# Nanobody design against a phage tail completion protein

The target is a tail completion protein from an uncultured Caudovirales phage, and the sequence used may represent just one domain.

Target sequence: MPASSIAVDVRGVLKTQLASITANVYDVIPESPIVPFAAVLPMNPYLEIEVFTKNTVRTKVNLMIVVGVASYSNAASLDNIEQLIISILAALPAGYEIGNISNPTPQLLASGSEVLAAEIEVTTRYTQTN

The binder is a 121-residue nanobody (VHH) that starts as: QVQLVESGGGLVQAGGSLRLSCAASGYTSSILLMGWFRQAPGKEREGVAAMQSSSSSTLYADSVKGRFTISRDKGKNTVYLQMDSLKPEDTATYYCAAVVLLDYDSLGYHWGQGTQVTVSS

This is the structural model for those sequences.
Amino acid sequence: MPASSIAVDVRGVLKTQLASITANVYDVIPESPIVPFAAVLPMNPYLEIEVFTKNTVRTKVNLMIVVGVASYSNAASLDNIEQLIISILAALPAGYEIGNISNPTPQLLASGSEVLAAEIEVTTRYTQTN
Amino acid sequence: QVQLVESGGGLVQAGGSLRLSCAASGYTSSILLMGWFRQAPGKEREGVAAMQSSSSSTLYADSVKGRFTISRDKGKNTVYLQMDSLKPEDTATYYCAAVVLLDYDSLGYHWGQGTQVTVSS
């Protein structure tokens, strides 16, 4: 793997921080994710170049943290996902901007199980020097 | 691999115009941004204008805003730099550049060979 990259130095670092909150941290949401989970996904647009000099690129990196909890009852599930969201926001590395947080919604998995899921929009900057 | 070929440089009197072209070839789907740098003798290479592939949003150096316009032809992976109201201080070698997305989302620079723009007073 390269010594400096967005996959390692941005998404990888974020995943490591989220692993302190939940054991189930994904790059790609599997068909049957283990709850509670967090997944770190690129948004659209994923990368926006802000600075482009001879030997430096600064990139705005737009990510979506998808969180999910078990859907046992509306009240318990809402409390659980709310606590997970709050914990994630507190664990974000320095330099993250928090965007919209979606309302939690039930999602029916291929297994037939239901999760309560939400999306947290986050943005950070990544500088690469050459 | 991405390759960049510039054209359109030359000698022009102050107040004149030139249009530079940069054609990208090779693995162009990985290009996030294309743009132009310039380097005058004894100075560092500096950014002039750039355009992001996904949004067509543009970046301009303050010294060229209102005088230079970057545009592109999506079908041919070609960007253009229209340079109007040229000044002697715009004299430089102009380089096409691209930022490409590589494995593990690392970023790579690709540079053209450069084209000379000379603005006489």
């Amino acid at each position: 793997m390269p010594a400096s990259s967005i996959a390692v130095d941005v998404r990888g670092v974020l995943k490591t921080q989220l692993a302190s909150i939940t054991a189930n941290v994904y790059d790609v949401i599997p068909e049957s994710p283990i709850v509670p989970f967090a997944a770190v996904l690129p948004m659209n647009p994923y990368l926006e170049i802000e600075v482009f000099t001879k030997n430096t690129v600064r990139t705005k990196v737009n990510l979506m943290i998808v969180v999910g909890v078990a859907s046992y009852s509306n009240a318990a599930s809402l409390d659980n996902i709310e606590q997970l969201i709050i914990s994630i926001l507190a664990a974000l590395p320095a330099g993250y901007e928090i965007g919209n947080i979606s309302n939690p919604t039930p999602q029916l998995l291929a297994s037939g199980s239901e999760v309560l899921a939400a999306e947290i929009e986050v943005t950070t900057r990544y500088t690469q020097t050459n | 691999q991405v390759q960049l070929v510039e054209s359109g440089g030359g000698l022009v009197q102050a107040g004149g115009s030139l249009r530079l072209s940069c054609a990208a070839s090779g693995y162009t789907s990985s290009i996030l941004l294309m743009g132009w740098f310039r380097q005058a003798p004894g100075k560092e290479r500096e950014g002039v204008a750039a355009m992001q592939s996904s949004s067509s949003s543009t970046l301009y150096a303050d010294s060229v805003k209102g005088r230079f316009t970057i545009s592109r032809d999506k079908g041919k992976n070609t960007v253009y730099l229209q340079m109007d109201s040229l000044k002697p201080e715009d004299t430089a070698t102009y380089y096409c550049a691209a930022v490409v997305l590589l494995d593990y989302d690392s970023l790579g620079y690709h540079w053209g060979q450069g084209t000379q723009v000379t603005v006489s007073s």

The site on the target combines a strand running from L47 to T53, nearby strand residues V57, T59, Y126 and Q128, the N44–Y46 loop, and an N-terminal helix bearing I6, A7 and R11. Numbering is sequential along each chain and follows no antibody scheme.

All structures and outcomes here are computed predictions, untested by experiment. Each candidate is built from and compared with the template, meaning the best design so far.

## Q52N/D103P

The binder's Q52, in CDR2, rests against target E48 and I49 and hydrogen-bonds to the I49 backbone. D103, in CDR3, has no lasting contact with the target. The Q52N/D103P candidate is predicted to bind more strongly than the starting design and becomes the template.

N52 keeps the same contacts with a shorter side chain, and P103 also stays clear of the target. Binder S55 gains a hydrogen bond to target E48 and binder L59 meets E50, while binder R45 and S106 lose contacts. A less flexible amide or a proline-stiffened loop could help, but the two effects cannot be separated.

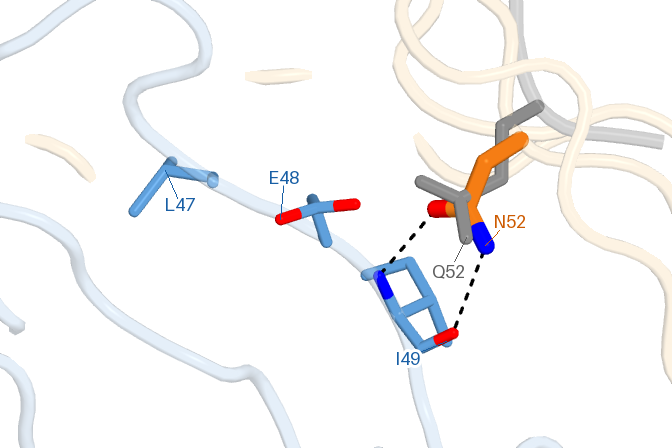
Q52N beside target L47, E48 and I49, with the old side chain in gray, the new one in orange and target residues in blue. In every panel, a dashed line is a polar contact in that particular model; the text counts only contacts that most of the models share.

## N52H/S106T

Binder N52 touches target E48 and I49, while S106 in CDR3 only grazes S4, S5 and Q128. When N52H/S106T is introduced, the modelled complex is weaker, so the template stays.

H52 retains the hydrogen bond and packing with I49 but leaves E48, and binder S55 loses its bond to E48 too. T106 remains peripheral. The loss of E48 contacts points tentatively to the histidine.

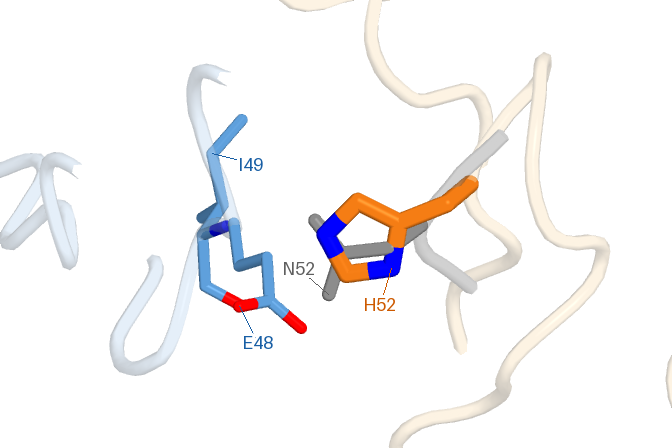
N52H with target E48 and I49.

## L107Q

L107, in CDR3, lies against target V57 and Q128, and its backbone hydrogen-bonds to Q128. With L107Q, the binder is expected to hold the target less strongly, and the change is dropped.

Q107 keeps the backbone bond and adds a hydrogen bond to target T59, but gives up the leucine's packing. The new polar contact probably fails to repay the lost hydrophobic burial.

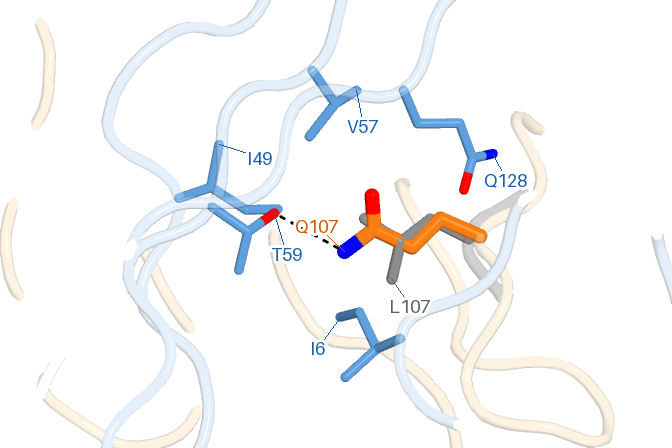
L107Q among target I6, I49, V57, T59 and Q128.

## N52H

This candidate changes only binder N52, the neighbor of target E48 and I49. According to the structural model, N52H decreases binding, and asparagine is retained.

Histidine again holds I49 and loses E48, and binder S55 again loses its hydrogen bond. Binder L32 and L101 also come away from target L47. Histidine is thus unfavorable even without S106T, perhaps because its ring disturbs how the neighboring loops sit on the strand.

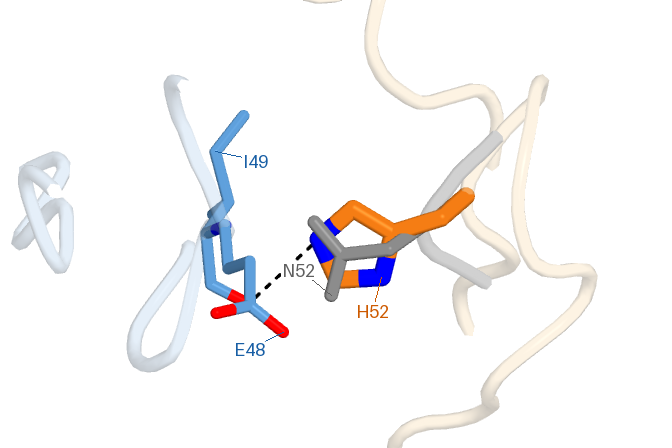
The single change N52H next to target E48 and I49.

## L32V

L32, in CDR1, leans on target L47. For L32V, the computed result is a gain in binding, and this candidate becomes the template.

V32 only brushes L47 and I49. Elsewhere, binder S55 meets target P45, L59 meets I49 and S106 meets S5, while the S55–E48 hydrogen bond and the contacts of binder L101 with L47 and Y104 with M1 disappear. A smaller side chain may let the binder settle differently, though this mixed exchange does not clearly explain the gain.

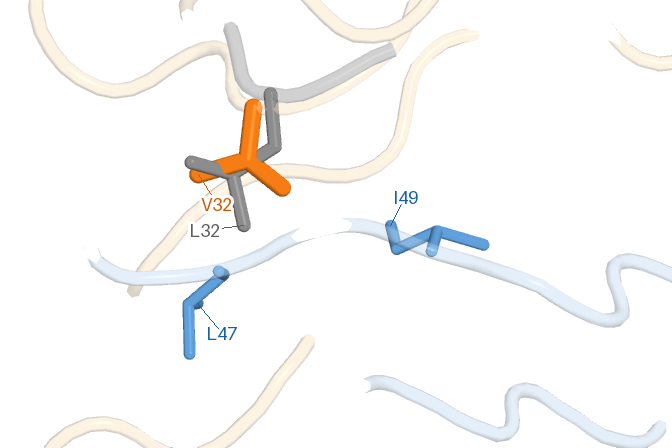
L32V with target L47 and I49.

## Y104D/D105E/Y109T

All three positions are in CDR3. The Y104 backbone hydrogen-bonds to target S5 and A7. D105 touches target I6 and Y46, pairs backbones with I6, hydrogen-bonds to Y46 and forms a salt bridge with R11. Y109 covers target F52, T53 and K54 and bonds to the T56 backbone. Predicted binding of Y104D/D105E/Y109T is stronger than the template's, and all three changes carry forward.

E105 preserves the salt bridge and both hydrogen bonds, and now rests on A7. D104 makes only glancing contact, and T109 keeps just F52. Binder V32 closes onto target L47 and I49, and V99 reaches V57, although S55 leaves P45. Glutamate's extra length may suit the reach to R11 and Y46, but no single change can be credited.

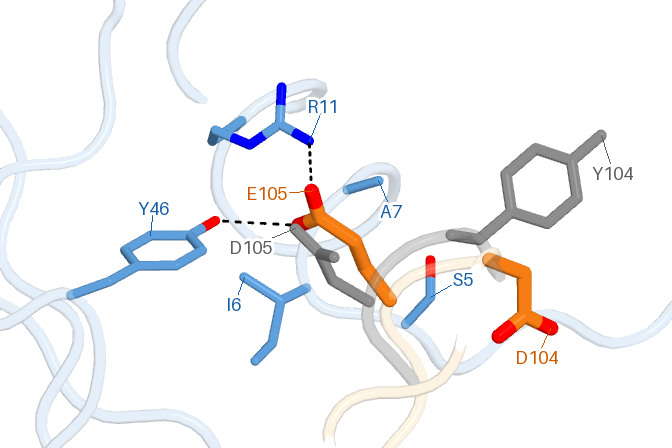
D105E and Y104D near target S5, I6, A7, R11 and Y46.

## S55P/V99T

S55, in CDR2, skims target E48, while V99 in CDR3 sits against target F52 and V57. When S55P/V99T is introduced, the predicted complex is weaker, and neither change is kept.

P55 gains contact with target P45 and E48, but T99 leaves F52 and scarcely reaches V57. Binder A97 and T109 also lose F52, though A50 picks it up, and V32 loses L47. Threonine resembles valine in shape, so its hydroxyl may be the problem on this nonpolar patch. The proline could also contribute.

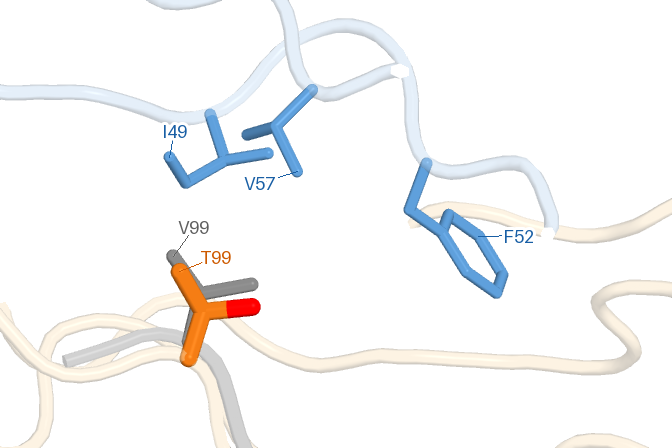
V99T with target I49, F52 and V57.

## E105W/S106T

Binder E105 bonds with target I6, R11 and Y46, while S106 is in light contact with S4, S5 and Q128. With E105W/S106T, the binder is expected to bind far less strongly, so the template stands.

W105 keeps the backbone bond to I6 and lies against A7 and R11, and T106 touches S5. The salt bridge and the Y46 hydrogen bond are both gone, which probably matters more than the added packing.

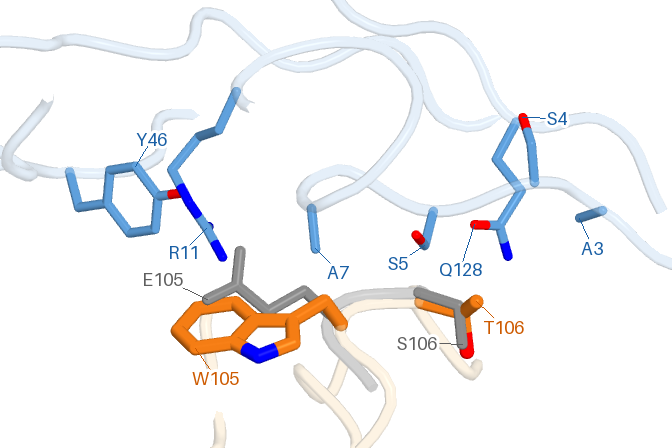
E105W and S106T among target A3, S4, S5, A7, R11, Y46 and Q128.

## D104M

Binder D104 has only slight contact with target S5 and A7. In the model, D104M decreases binding, and aspartate stays.

M104 restores the backbone hydrogen bonds to S5 and A7 that Y104 once made, and binder E105 gains packing with Y46. However, binder L107 loses target V57 and Y126. A closer fit at the helix may come at the expense of a more valuable hydrophobic contact further along CDR3.

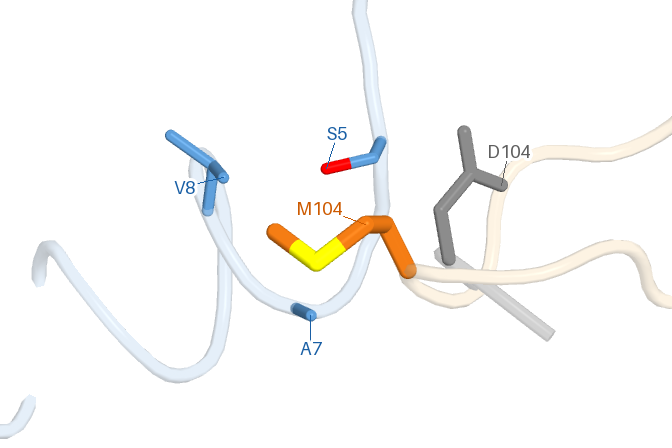
D104M beside target S5, A7 and V8.

## E105Y

Here the only change is to binder E105, the partner of target R11 and Y46. The computed result for E105Y is a large loss of binding, and the template is unchanged.

Y105 still bonds to the I6 backbone and touches A7, but engages neither R11 nor Y46. With nothing else changed, this is the clearest sign that the carboxylate matters: it can both pair with arginine's positive charge and accept a hydrogen bond from tyrosine.

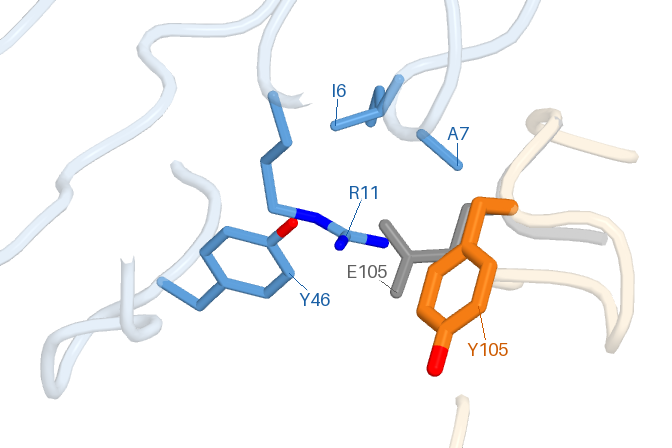
E105Y with target I6, A7, R11 and Y46.

## S54V/E105F

S54, in CDR2, touches target P45, and binder E105 links to R11 and Y46. Predicted binding of S54V/E105F is far weaker than the template's, and the candidate is set aside.

V54 maintains the P45 contact. F105 keeps I6 and A7 but loses both side-chain bonds, and binder L107 slips off V57. The resemblance to E105Y suggests that the missing carboxylate is the main cause, leaving the effect of S54V unknown.

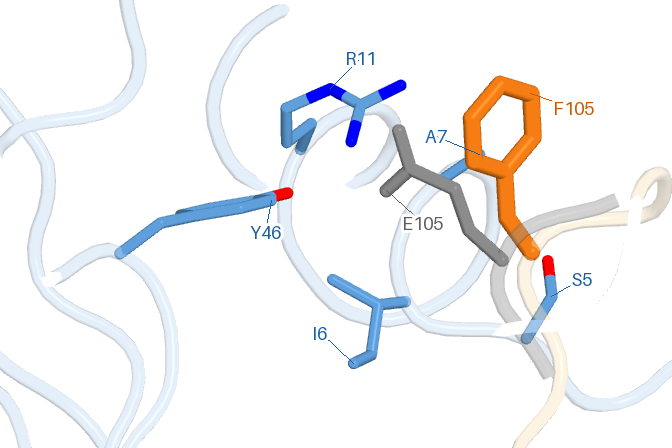
E105F near target S5, I6, A7, R11 and Y46.

## V32I/T109D

Binder V32 contacts target L47 and I49, and binder T109 contacts F52. With V32I/T109D introduced, the modelled complex is weaker, so both changes are discarded.

I32 has the same partners as valine, whereas D109 has no stable contact. A charged side chain is a plausible misfit beside the F52 ring, although extra bulk at position 32 may also cost something, given that valine outperforms leucine there.

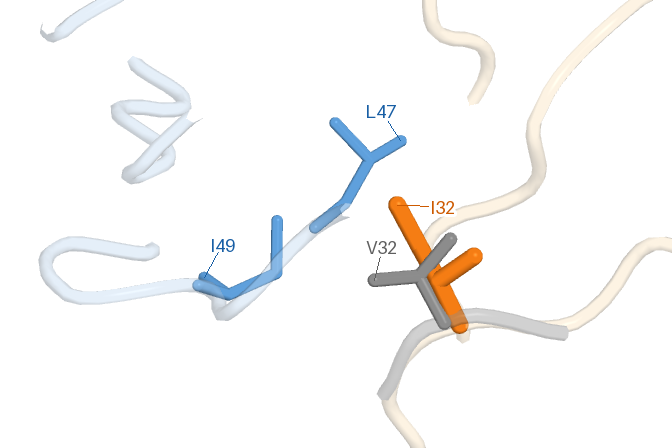
V32I against target L47 and I49.

## L59G

L59, in CDR2, lies against target E50. With L59G, the binder is predicted to bind much less strongly, and leucine is retained.

G59 makes no lasting contact, and the rest of the interface shows no clear change. The penalty is large for such a local loss, so glycine may also loosen the binder's own strand, besides removing the side chain that covers E50.

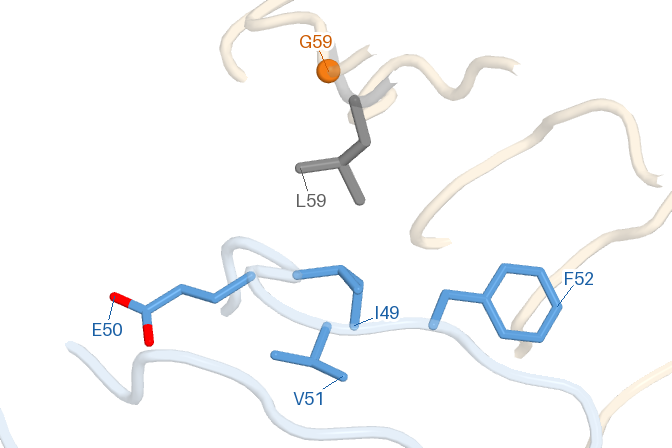
L59G near target I49, E50, V51 and F52.

## L33W/L107S

L33, in CDR1, nestles against target I49 and F52. Binder L107 now touches target I6, V57 and Y126 and keeps its backbone bond to Q128. According to the model, L33W/L107S sharply decreases binding, and the template remains.

The candidate has no reliably predicted position on the target, so new contacts cannot be described. Enlarging one leucine and replacing another with a small polar residue could disrupt both hydrophobic contacts at once.

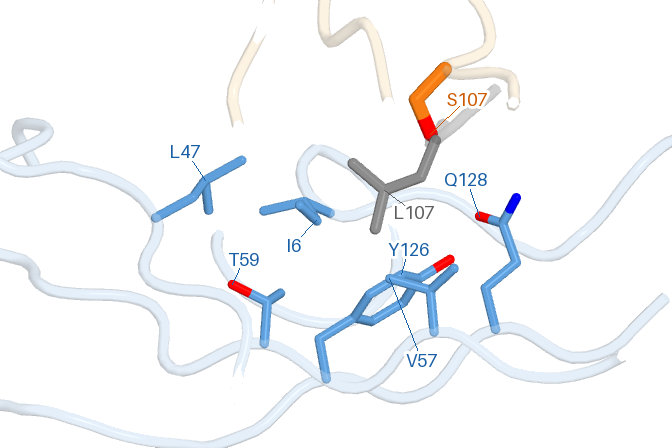
L107S, with the candidate laid onto the template's pose, among target I6, L47, V57, T59, Y126 and Q128.

## S55G/L107M

Binder S55 is just within reach of target E48, and L107 sits among I6, V57 and Y126. For S55G/L107M, the predicted result is a large loss of binding, and neither change carries forward.

Again the model cannot place the binder with confidence. Methionine is hydrophobic but more flexible than leucine, and glycine could loosen CDR2. Without dependable contacts, the cause remains open.

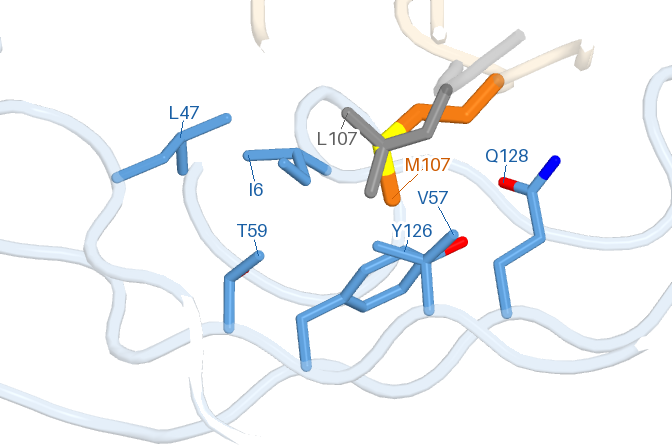
L107M with target I6, L47, V57, T59, Y126 and Q128.

## L33W/S54N

Binder L33 contacts target I49 and F52, and S54 contacts P45. Computed binding of L33W/S54N is much weaker than that of the template, which stays in place.

W33 touches I49 and V57 but loses F52, while N54 leaves P45 and only grazes N44. Binder V32 and N52 lose their packing with I49, and L59 loses E50. The bulky indole may push its neighbors off the strand, consistent with the other L33W candidate, though neither tests tryptophan alone.

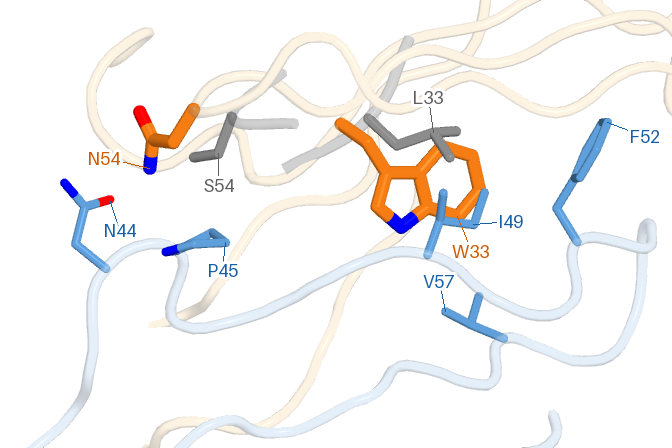
L33W and S54N among target N44, P45, I49, F52 and V57.

## S54K/E105T/L107I

Binder S54 meets target P45, E105 bonds to R11 and Y46, and L107 meets I6, V57 and Y126. When S54K/E105T/L107I is introduced, the predicted complex is far weaker, and the candidate is dropped.

K54 and I107 keep the partners of the residues they replace. T105 hydrogen-bonds to the backbone at I6 and A7 but loses R11 and Y46. As with the aromatic replacements, losing the acid is the likeliest cause.

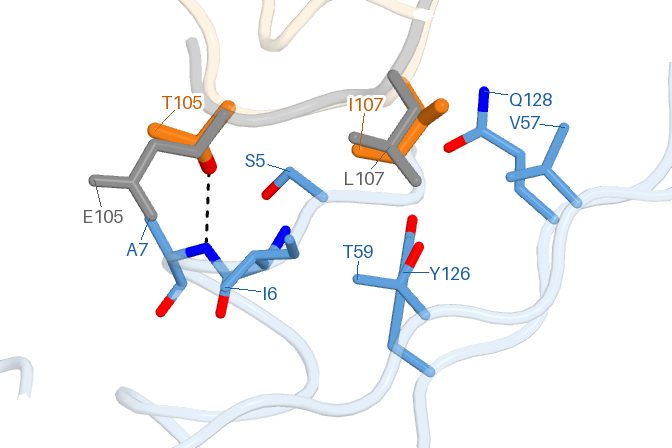
L107I and E105T near target S5, I6, A7, V57, T59, Y126 and Q128.

## L107I

This candidate changes only binder L107, with its contacts to target I6, V57, Y126 and Q128. With L107I, the binder is expected to bind less strongly, so leucine stays.

I107 keeps I6, Y126 and the backbone bond to Q128 but loses V57, while binder V99 gains I49. Isoleucine branches closer to the backbone and may fill the space less well. The penalty is smaller than for S54K/E105T/L107I, implicating the other changes in that larger loss.

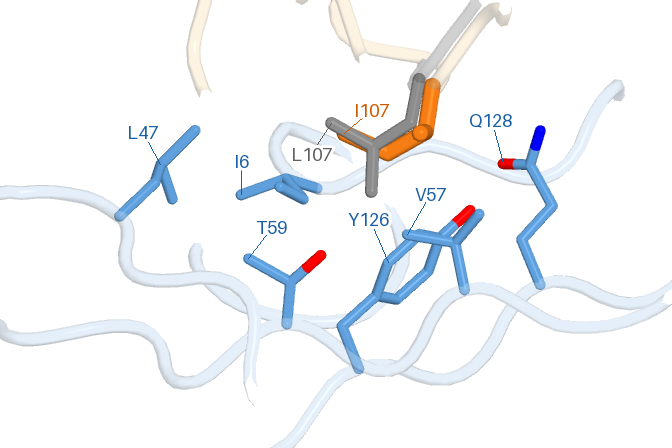
L107I among target I6, L47, V57, T59, Y126 and Q128.

## The final design

The best design is the Y104D/D105E/Y109T candidate, which also carries L32V, Q52N and D103P. It is predicted to bind far better than the starting nanobody, with a confidently modelled interface.

Final sequence: QVQLVESGGGLVQAGGSLRLSCAASGYTSSIVLMGWFRQAPGKEREGVAAMNSSSSSTLYADSVKGRFTISRDKGKNTVYLQMDSLKPEDTATYYCAAVVLLPDESLGTHWGQGTQVTVSS

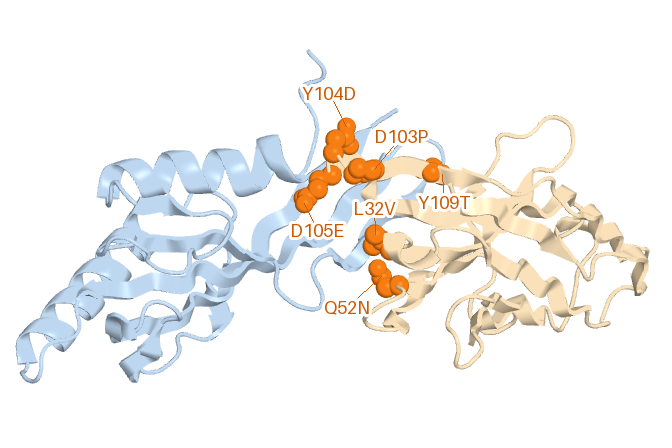
The whole final complex, with the target in pale blue, the binder in pale orange and side chains that differ from the start as orange spheres.

## What this target wants from a binder

The predictions favor an acidic residue at binder position 105, facing target R11 and Y46. Aspartate and glutamate both make these bonds, and every candidate with an aromatic residue or threonine there fares much worse. Leucine is favored at 107, where it fits among target I6, V57 and Y126 better than its isomer isoleucine, and where glutamine's added hydrogen bond appears a poor trade.

Along the target's L47–F52 stretch, the predictions favor modestly sized, mostly nonpolar side chains: binder V32, L33, A97, V99, L101 and T109, supported by framework F37. In CDR2, they favor asparagine at 52 for the I49 backbone and E48, and keeping leucine at 59 against E50.

Histidine at 52, glycine at 59 and methionine at 104 are each disfavored on their own. Tryptophan at 33, threonine at 99 and aspartate at 109 are also suspect, though tested only in combination. Across these predictions, adding a contact is often worth less than preserving the charge pair and the hydrophobic fit already in place.